# Interface substitutions in an antibody Fv against a KTSC domain-containing protein

The starting design was an antibody Fv whose heavy chain (HC) was modelled over two loops and neighbouring strands of a KTSC domain-containing protein, with its light chain (LC) mainly against a helical stretch.

Target: MNLKPVSSSRMNAVGWENNTMFIKFKDGSVYAYMNVSESHYIDFINSPSLGSALARFDKIHPYHRV

Starting design: VH: QVQLQQPGAELVQPGTSVRLSCKASGYTFTKHYMHWVKQRPGQGLEWIGEIYPGDGEINYNEKFKTKATLTVDKSSSTAYMQLSSLTSEDSAVYYCTRSPPKHEPLDYWGQGTLVTVSA VL: DIQMTQSPASLSASVGETVTITCRASGNIDGEVAWYQQKQGKSPQLLVYNFKNLADGVPSRFSGSESGTQYSLKINSLQPEDFGSYYCQHSDELTWTFGSGTKLELK

Predicted structure:
């Protein structure tokens, strides 16, 4: 799975496949966010603040450390 | 056990600079953000800024951008904040505190350094 | 920038009472909300992160919640060790904002 680099104070890279969004943080940890549609993923990566968008995703989507 | 060790007090002269230290132990220093927070006596908390020791990236509160300079020494697991052009408004307790990348809570705090700018 | 209006500024209560402290964000916010306790003469300590999750070791009588732009900290059945100051805090990637604080005093 290919993660795309992003500009964020917290995150190094993000990716999406099979209704799952993946976030790699600056410490190297990776989290999987479940039940994320491709359109929601596109909205996420186009957000002016990825950190704020992720906090919203934390409230909506189940997630776990990979 | 995570510890953030700060000196208890600094007595300094107006118009000078001071460098405050925060020695971290009990965790991987380069994998957590280090933040600085100001509290004047009897007042609330003000966020000054953060530094990520792993890459040196810094974000400042705009109010403190010309007052504070954040640095780290990775070899000693120590974070520093230099306060410049000291005035009586800088007399306060200064805390270092850390956050993990995810959820970003300020989960461990130093005991604070009381800076007194004497006339 | 997001401002966090915390209320009340001070609150007197008896042991065994239930109290609620609120913070209202100045606008529609996405970001992390946390709550901190500061006992007199001590550093702040994390109580709640991600608006509802209790930090390790925090008693279950504490709870956090969100409704629109309002965030609440509820303390059920106050204990003597719960008196002190409480701060809400909002963060995003770029800014970190504390509420003005609530001093909780024994009545």

All structures and binding effects here are computed predictions, not measurements. Numbering is sequential along each chain rather than by an antibody scheme. Binder residues are marked HC or LC, and unmarked residues belong to the target.

HC Tyr52, HC Asp55 and HC Glu57 gathered around target Lys26, while HC Tyr33 and HC Glu104 met Arg10. HC Pro101 rested on Phe25 and Asp27, and HC Lys102 lay against Phe25, Tyr31 and Tyr63 while pairing with Asp58. LC Asp30 and LC Glu66 formed salt bridges with Arg56 and Lys59, respectively.

## Variant 1

Once HC His103→Tyr, HC Pro105→Lys and LC Glu93→Asp were introduced, the predicted interaction strengthened. In CDR-H3, HC Tyr103 kept the hydrogen bond and packing with Tyr63, and HC 105 still had no steady contact. In CDR-L3, the shorter LC Asp93 gave up hydrogen bonds to Ser8, Ser9 and Leu50, kept one to Gly51 and paired with Arg10. LC Asn50 also gained a hydrogen bond to Asp58. No substitution could be credited alone, and this variant became the parent.

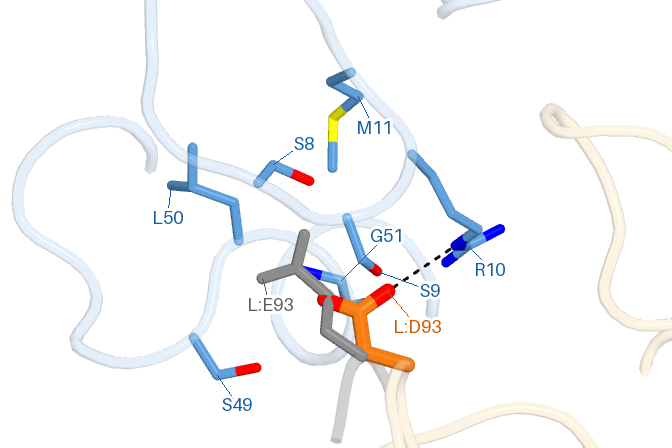
LC Glu93→Asp near Ser8, Ser9, Arg10 and Gly51, with the old side chain gray, the new one orange and target residues blue. The close-ups each come from a single predicted structure, whose polar contacts are dashed; the text follows the consensus of the predictions, so the two can differ.

## Variant 2

When HC Pro101→Tyr was applied, predicted binding fell sharply. The proline had fitted against Phe25, Lys26 and Asp27, its backbone hydrogen-bonded to Arg10. The variant could not be placed reliably, so its contacts were unknown, but the site may lack room for a large aromatic ring.

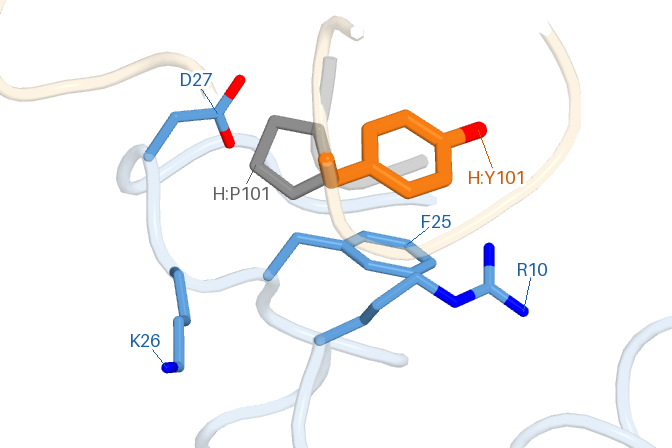
HC Pro101→Tyr laid onto the parent's pose, beside Arg10, Phe25, Lys26 and Asp27.

## Variant 3

Taken on its own, LC Asp93→Glu appeared binding-neutral in the model. The longer acid traded the Arg10 salt bridge for hydrogen bonds to Ser8, Ser9 and the Arg10 backbone, apparently an even exchange. The parent kept aspartate.

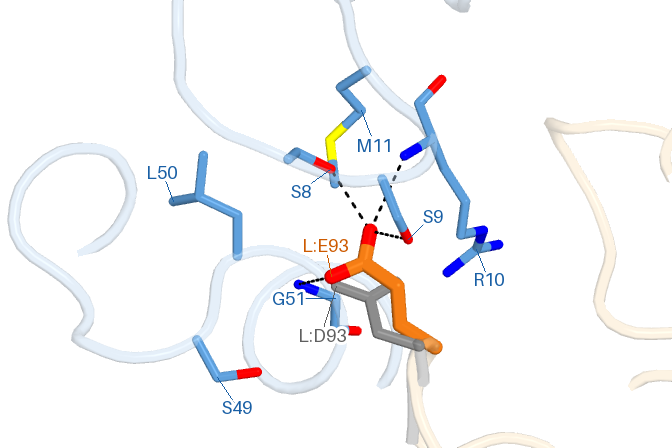
LC Asp93→Glu near Ser8, Ser9, Arg10 and Gly51.

## Variant 4

Once HC Tyr103→His, HC Lys105→Ala and LC Asp93→Glu were introduced, the modelled interaction weakened. Histidine still touched Tyr63 but made no hydrogen bond, and LC Asn50 lost its bond to Asp58. HC Ala105, like the lysine, had no steady contact. Because the LC substitution had been neutral alone, the HC pair was the likelier cause.

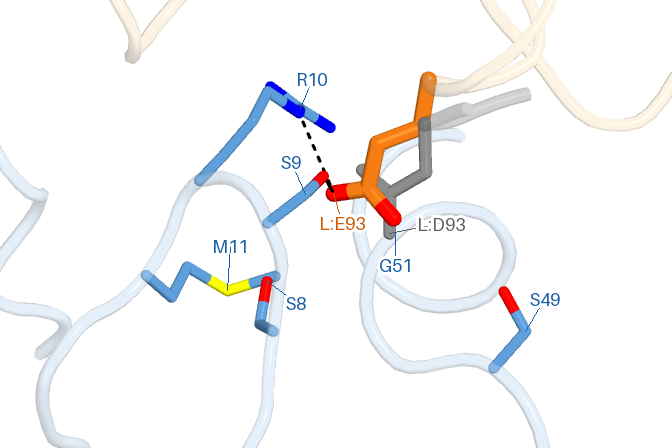
LC Asp93→Glu beside Ser8, Ser9, Arg10 and Gly51.

## Variant 5

With HC Tyr33→Asn, LC Asp30→Leu and LC Asp93→Asn applied, predicted binding went down. In CDR-H1, HC Asn33 lost the tyrosine's contacts with Ser9 and Arg10. Neutralizing the two LC acids removed salt bridges to Arg56 and Arg10, although both replacements made hydrogen bonds. Any of these losses could have contributed.

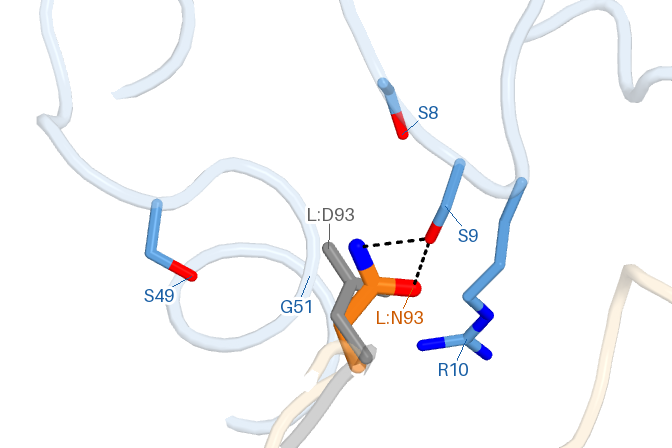
LC Asp93→Asn near Ser9, Arg10 and Gly51.

## Variant 6

Taken together, HC His32→Tyr, HC Tyr103→His and LC Asp93→Glu appeared to disfavor modelled binding. HC 32 had no steady contact either way. HC His103 only grazed Tyr63, and the bond from LC Asn50 to Asp58 again disappeared. The parallel with variant 4 suggested a preference for tyrosine at HC 103 without isolating it.

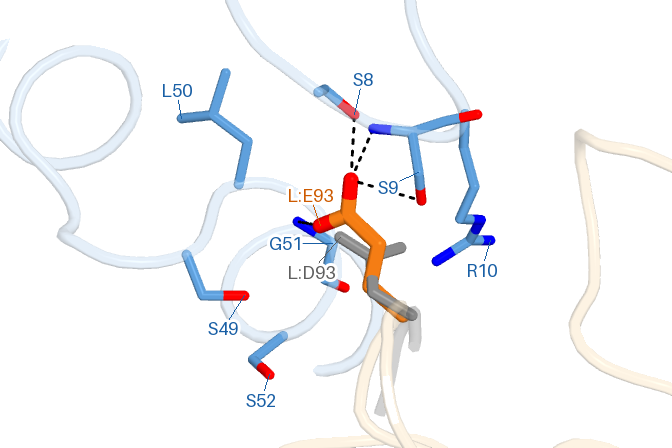
LC Asp93→Glu among Ser8, Ser9, Arg10 and Gly51.

## Variant 7

Once HC Tyr33→Phe was introduced, the predicted interaction strengthened. The ring stayed against Arg10, while the hydrogen bond to the Ser9 backbone went with the hydroxyl. The contacts did not explain the gain, though that bond may not have repaid the cost of stripping water from the hydroxyl. This variant became the parent.

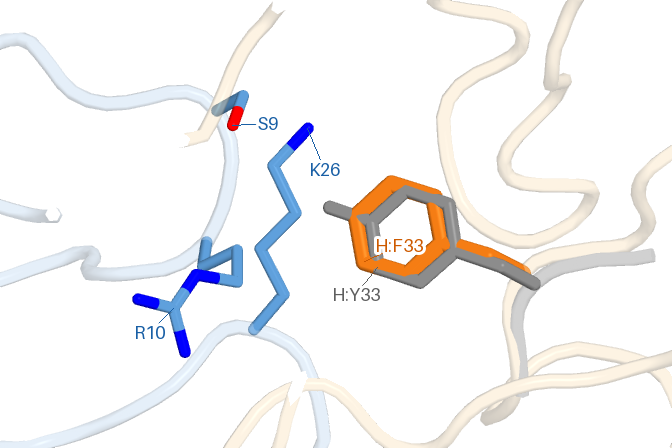
HC Tyr33→Phe beside Ser9, Arg10 and Lys26.

## Variant 8

When HC Asp55→Ala was applied, computed binding went down. This CDR-H2 position lost its salt bridge to Lys26 and gained nothing, suggesting that the lysine was better served by two acids than by HC Glu57 alone.

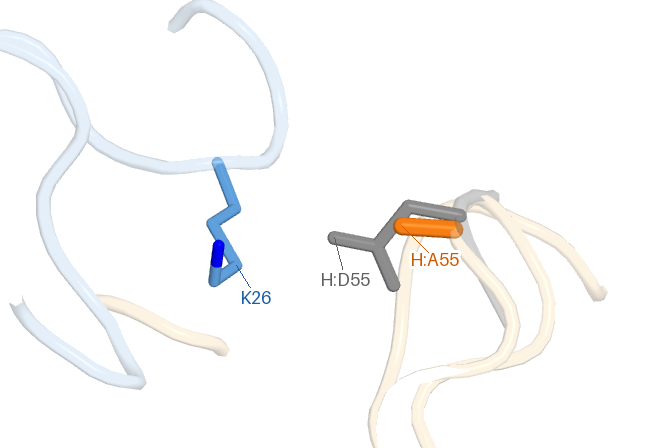
HC Asp55→Ala beside Lys26.

## Variant 9

On its own, LC Asn50→Tyr appeared to favor binding in the model. In CDR-L2, asparagine had hydrogen-bonded to Asp58. Tyrosine instead lay against Asp58 and Lys59 and bonded to the backbone of Ala55 and Lys59. This broader hold on the helix plausibly outweighed losses elsewhere, including the hydrogen bond from HC Tyr103 to Tyr63 and a salt bridge from LC Glu32 to Arg10. The variant became the parent.

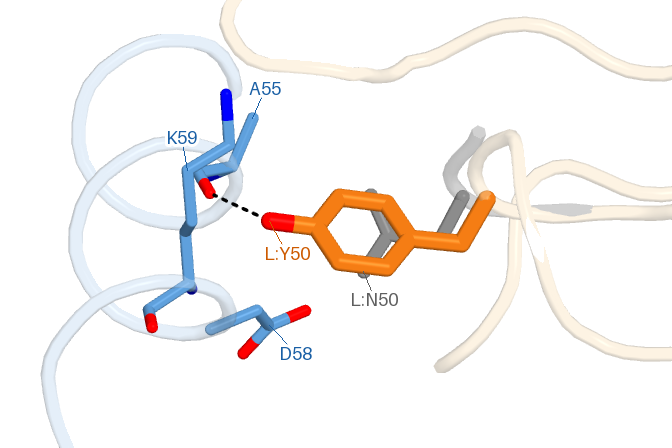
LC Asn50→Tyr beside Ala55, Asp58 and Lys59.

## Variant 10

Once HC Tyr103→His, LC Tyr50→Asn and LC Leu94→Lys were introduced, the predicted interaction weakened. LC Asn50 only brushed the helix, HC 103 remained marginal, and LC Lys94 scarcely reached Ser9. Losing the helix contacts of LC Tyr50 was a likely contributor, given variant 9.

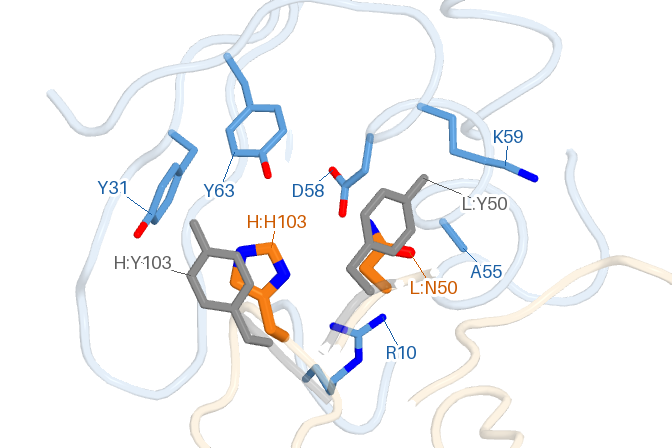
LC Tyr50→Asn and HC Tyr103→His near Ala55, Asp58, Lys59 and Tyr63.

## Variant 11

With HC Phe33→Ser applied, predicted binding dropped. Phenylalanine had packed against Arg10 and Lys26, whereas serine held neither. As with asparagine in variant 5, a small polar residue seemed unable to replace a ring lying against these long side chains.

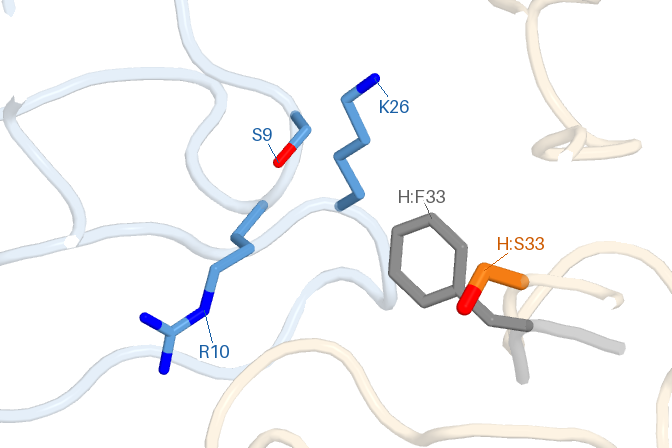
HC Phe33→Ser near Ser9, Arg10 and Lys26.

## Variant 12

Taken alone, HC Pro101→Leu appeared to disfavor computed binding. Leucine kept the backbone bond to Arg10 and the packing with Phe25 and Asp27, but left Lys26. HC Phe33 also lost its packing, and HC Tyr52 its bond to the Lys26 backbone. The larger residue probably disturbed its neighbours.

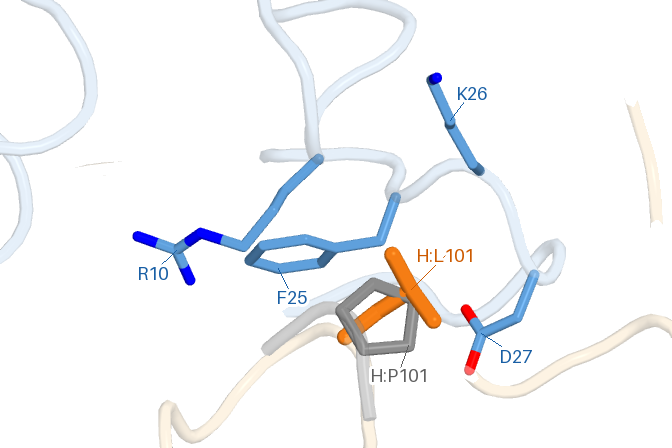
HC Pro101→Leu beside Arg10, Phe25, Lys26 and Asp27.

## Variant 13

Once HC Tyr52→Asn, HC Glu104→Tyr and LC Glu32→Asp were introduced, the modelled interaction weakened. HC Asn52 lost the hydrogen bonds to the Lys26 and Asp27 backbone. HC Tyr104 still packed against Arg10 but could not pair with its charge. LC 32 was marginal before and after, so the HC losses offered the likelier explanation.

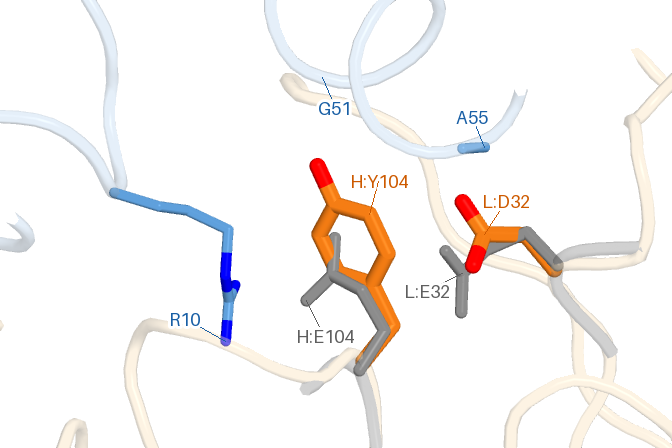
HC Glu104→Tyr and LC Glu32→Asp near Arg10, Gly51 and Ala55.

## Variant 14

When LC Ile29→Leu was applied, predicted binding went down. This CDR-L1 isoleucine had only grazed Ala55, and leucine made no steady contact. The effect was probably indirect, through altered loop packing: LC Asp30 regained its Arg56 salt bridge, but LC Tyr50 lost both bonds to the helix backbone.

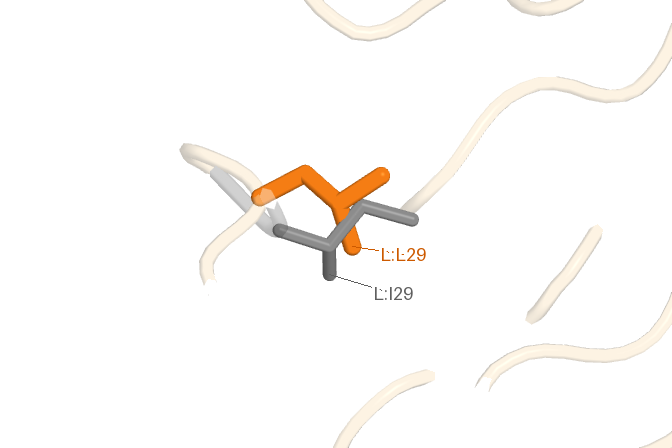
LC Ile29→Leu, with no target residue close enough to draw.

## Variant 15

Together, HC Pro101→Gly, LC Asp30→Ser and LC Asp93→Ser appeared to disfavor predicted binding strongly. No reliable pose emerged, leaving the cause uncertain. Glycine may have loosened CDR-H3 while removing the proline's packing, and the serines replaced acids that had contacted Ala55, Arg56, Ser9 and Gly51.

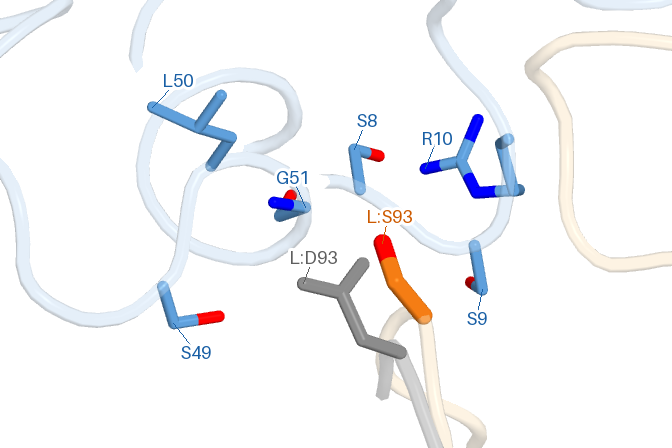
LC Asp93→Ser laid onto the parent's pose, near Ser9, Arg10 and Gly51.

## Variant 16

Once HC Tyr103→Phe, LC Ile29→Met and LC Asp30→Phe were introduced, the predicted interaction weakened greatly. HC Phe103 packed against Tyr63, but LC Met29 had no steady contact, and LC Phe30 met Ser52 instead of Ala55 and Arg56. LC Tyr50 lost its Lys59 packing, and LC Glu32, though pairing with Arg10, approached the like-charged Asp58. These shifts suggested a poorer seating of the LC on the helix.

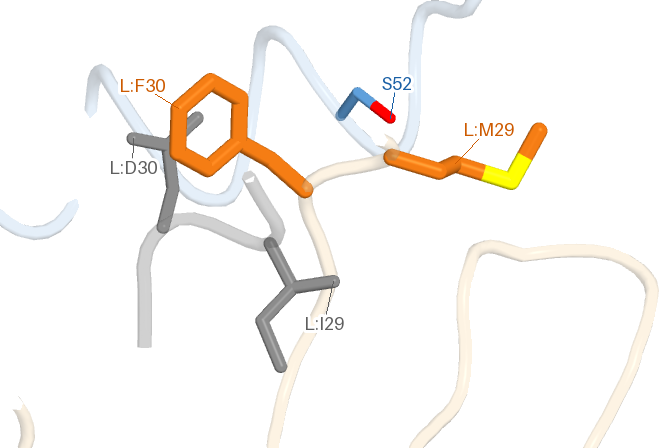
LC Asp30→Phe and LC Ile29→Met near Ser52, with the parent laid onto the variant's pose.

## The best design and what the target favors

Variant 9 was the best overall, with a confidently modelled interface and far better predicted binding than the start. It carried HC Tyr33→Phe, HC His103→Tyr, HC Pro105→Lys, LC Asn50→Tyr and LC Glu93→Asp.

Final design: VH: QVQLQQPGAELVQPGTSVRLSCKASGYTFTKHFMHWVKQRPGQGLEWIGEIYPGDGEINYNEKFKTKATLTVDKSSSTAYMQLSSLTSEDSAVYYCTRSPPKYEKLDYWGQGTLVTVSA VL: DIQMTQSPASLSASVGETVTITCRASGNIDGEVAWYQQKQGKSPQLLVYYFKNLADGVPSRFSGSESGTQYSLKINSLQPEDFGSYYCQHSDDLTWTFGSGTKLELK

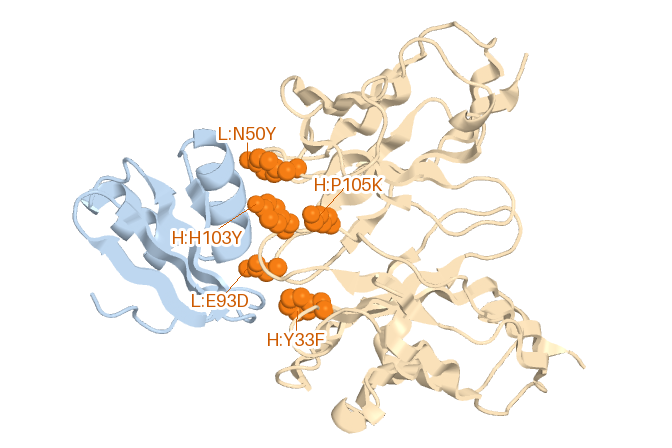
The final complex, with the target pale blue, the binder pale orange and side chains that differ from the start as orange spheres.

The predictions favored acids facing the target's basic residues: HC Asp55 and HC Glu57 at Lys26, HC Glu104 at Arg10, and LC Glu66 at Lys59. Of these, only HC Asp55 was tested alone. They also favored aromatic rings beside those charges, with HC Phe33 on Arg10 and Lys26, HC Tyr52 on the Lys26 loop, and LC Tyr50 on the helix. At the centre, compact HC Pro101 sat next to HC Lys102, which was never varied but linked the aromatic strand residues to Asp58. Tyrosine seemed preferable at HC 103, and either acid served at LC 93.

The predictions argued against replacing HC Pro101, shrinking the interface rings to small polar residues, neutralizing the contacting acids, or altering LC Ile29, which mattered despite hardly touching the target.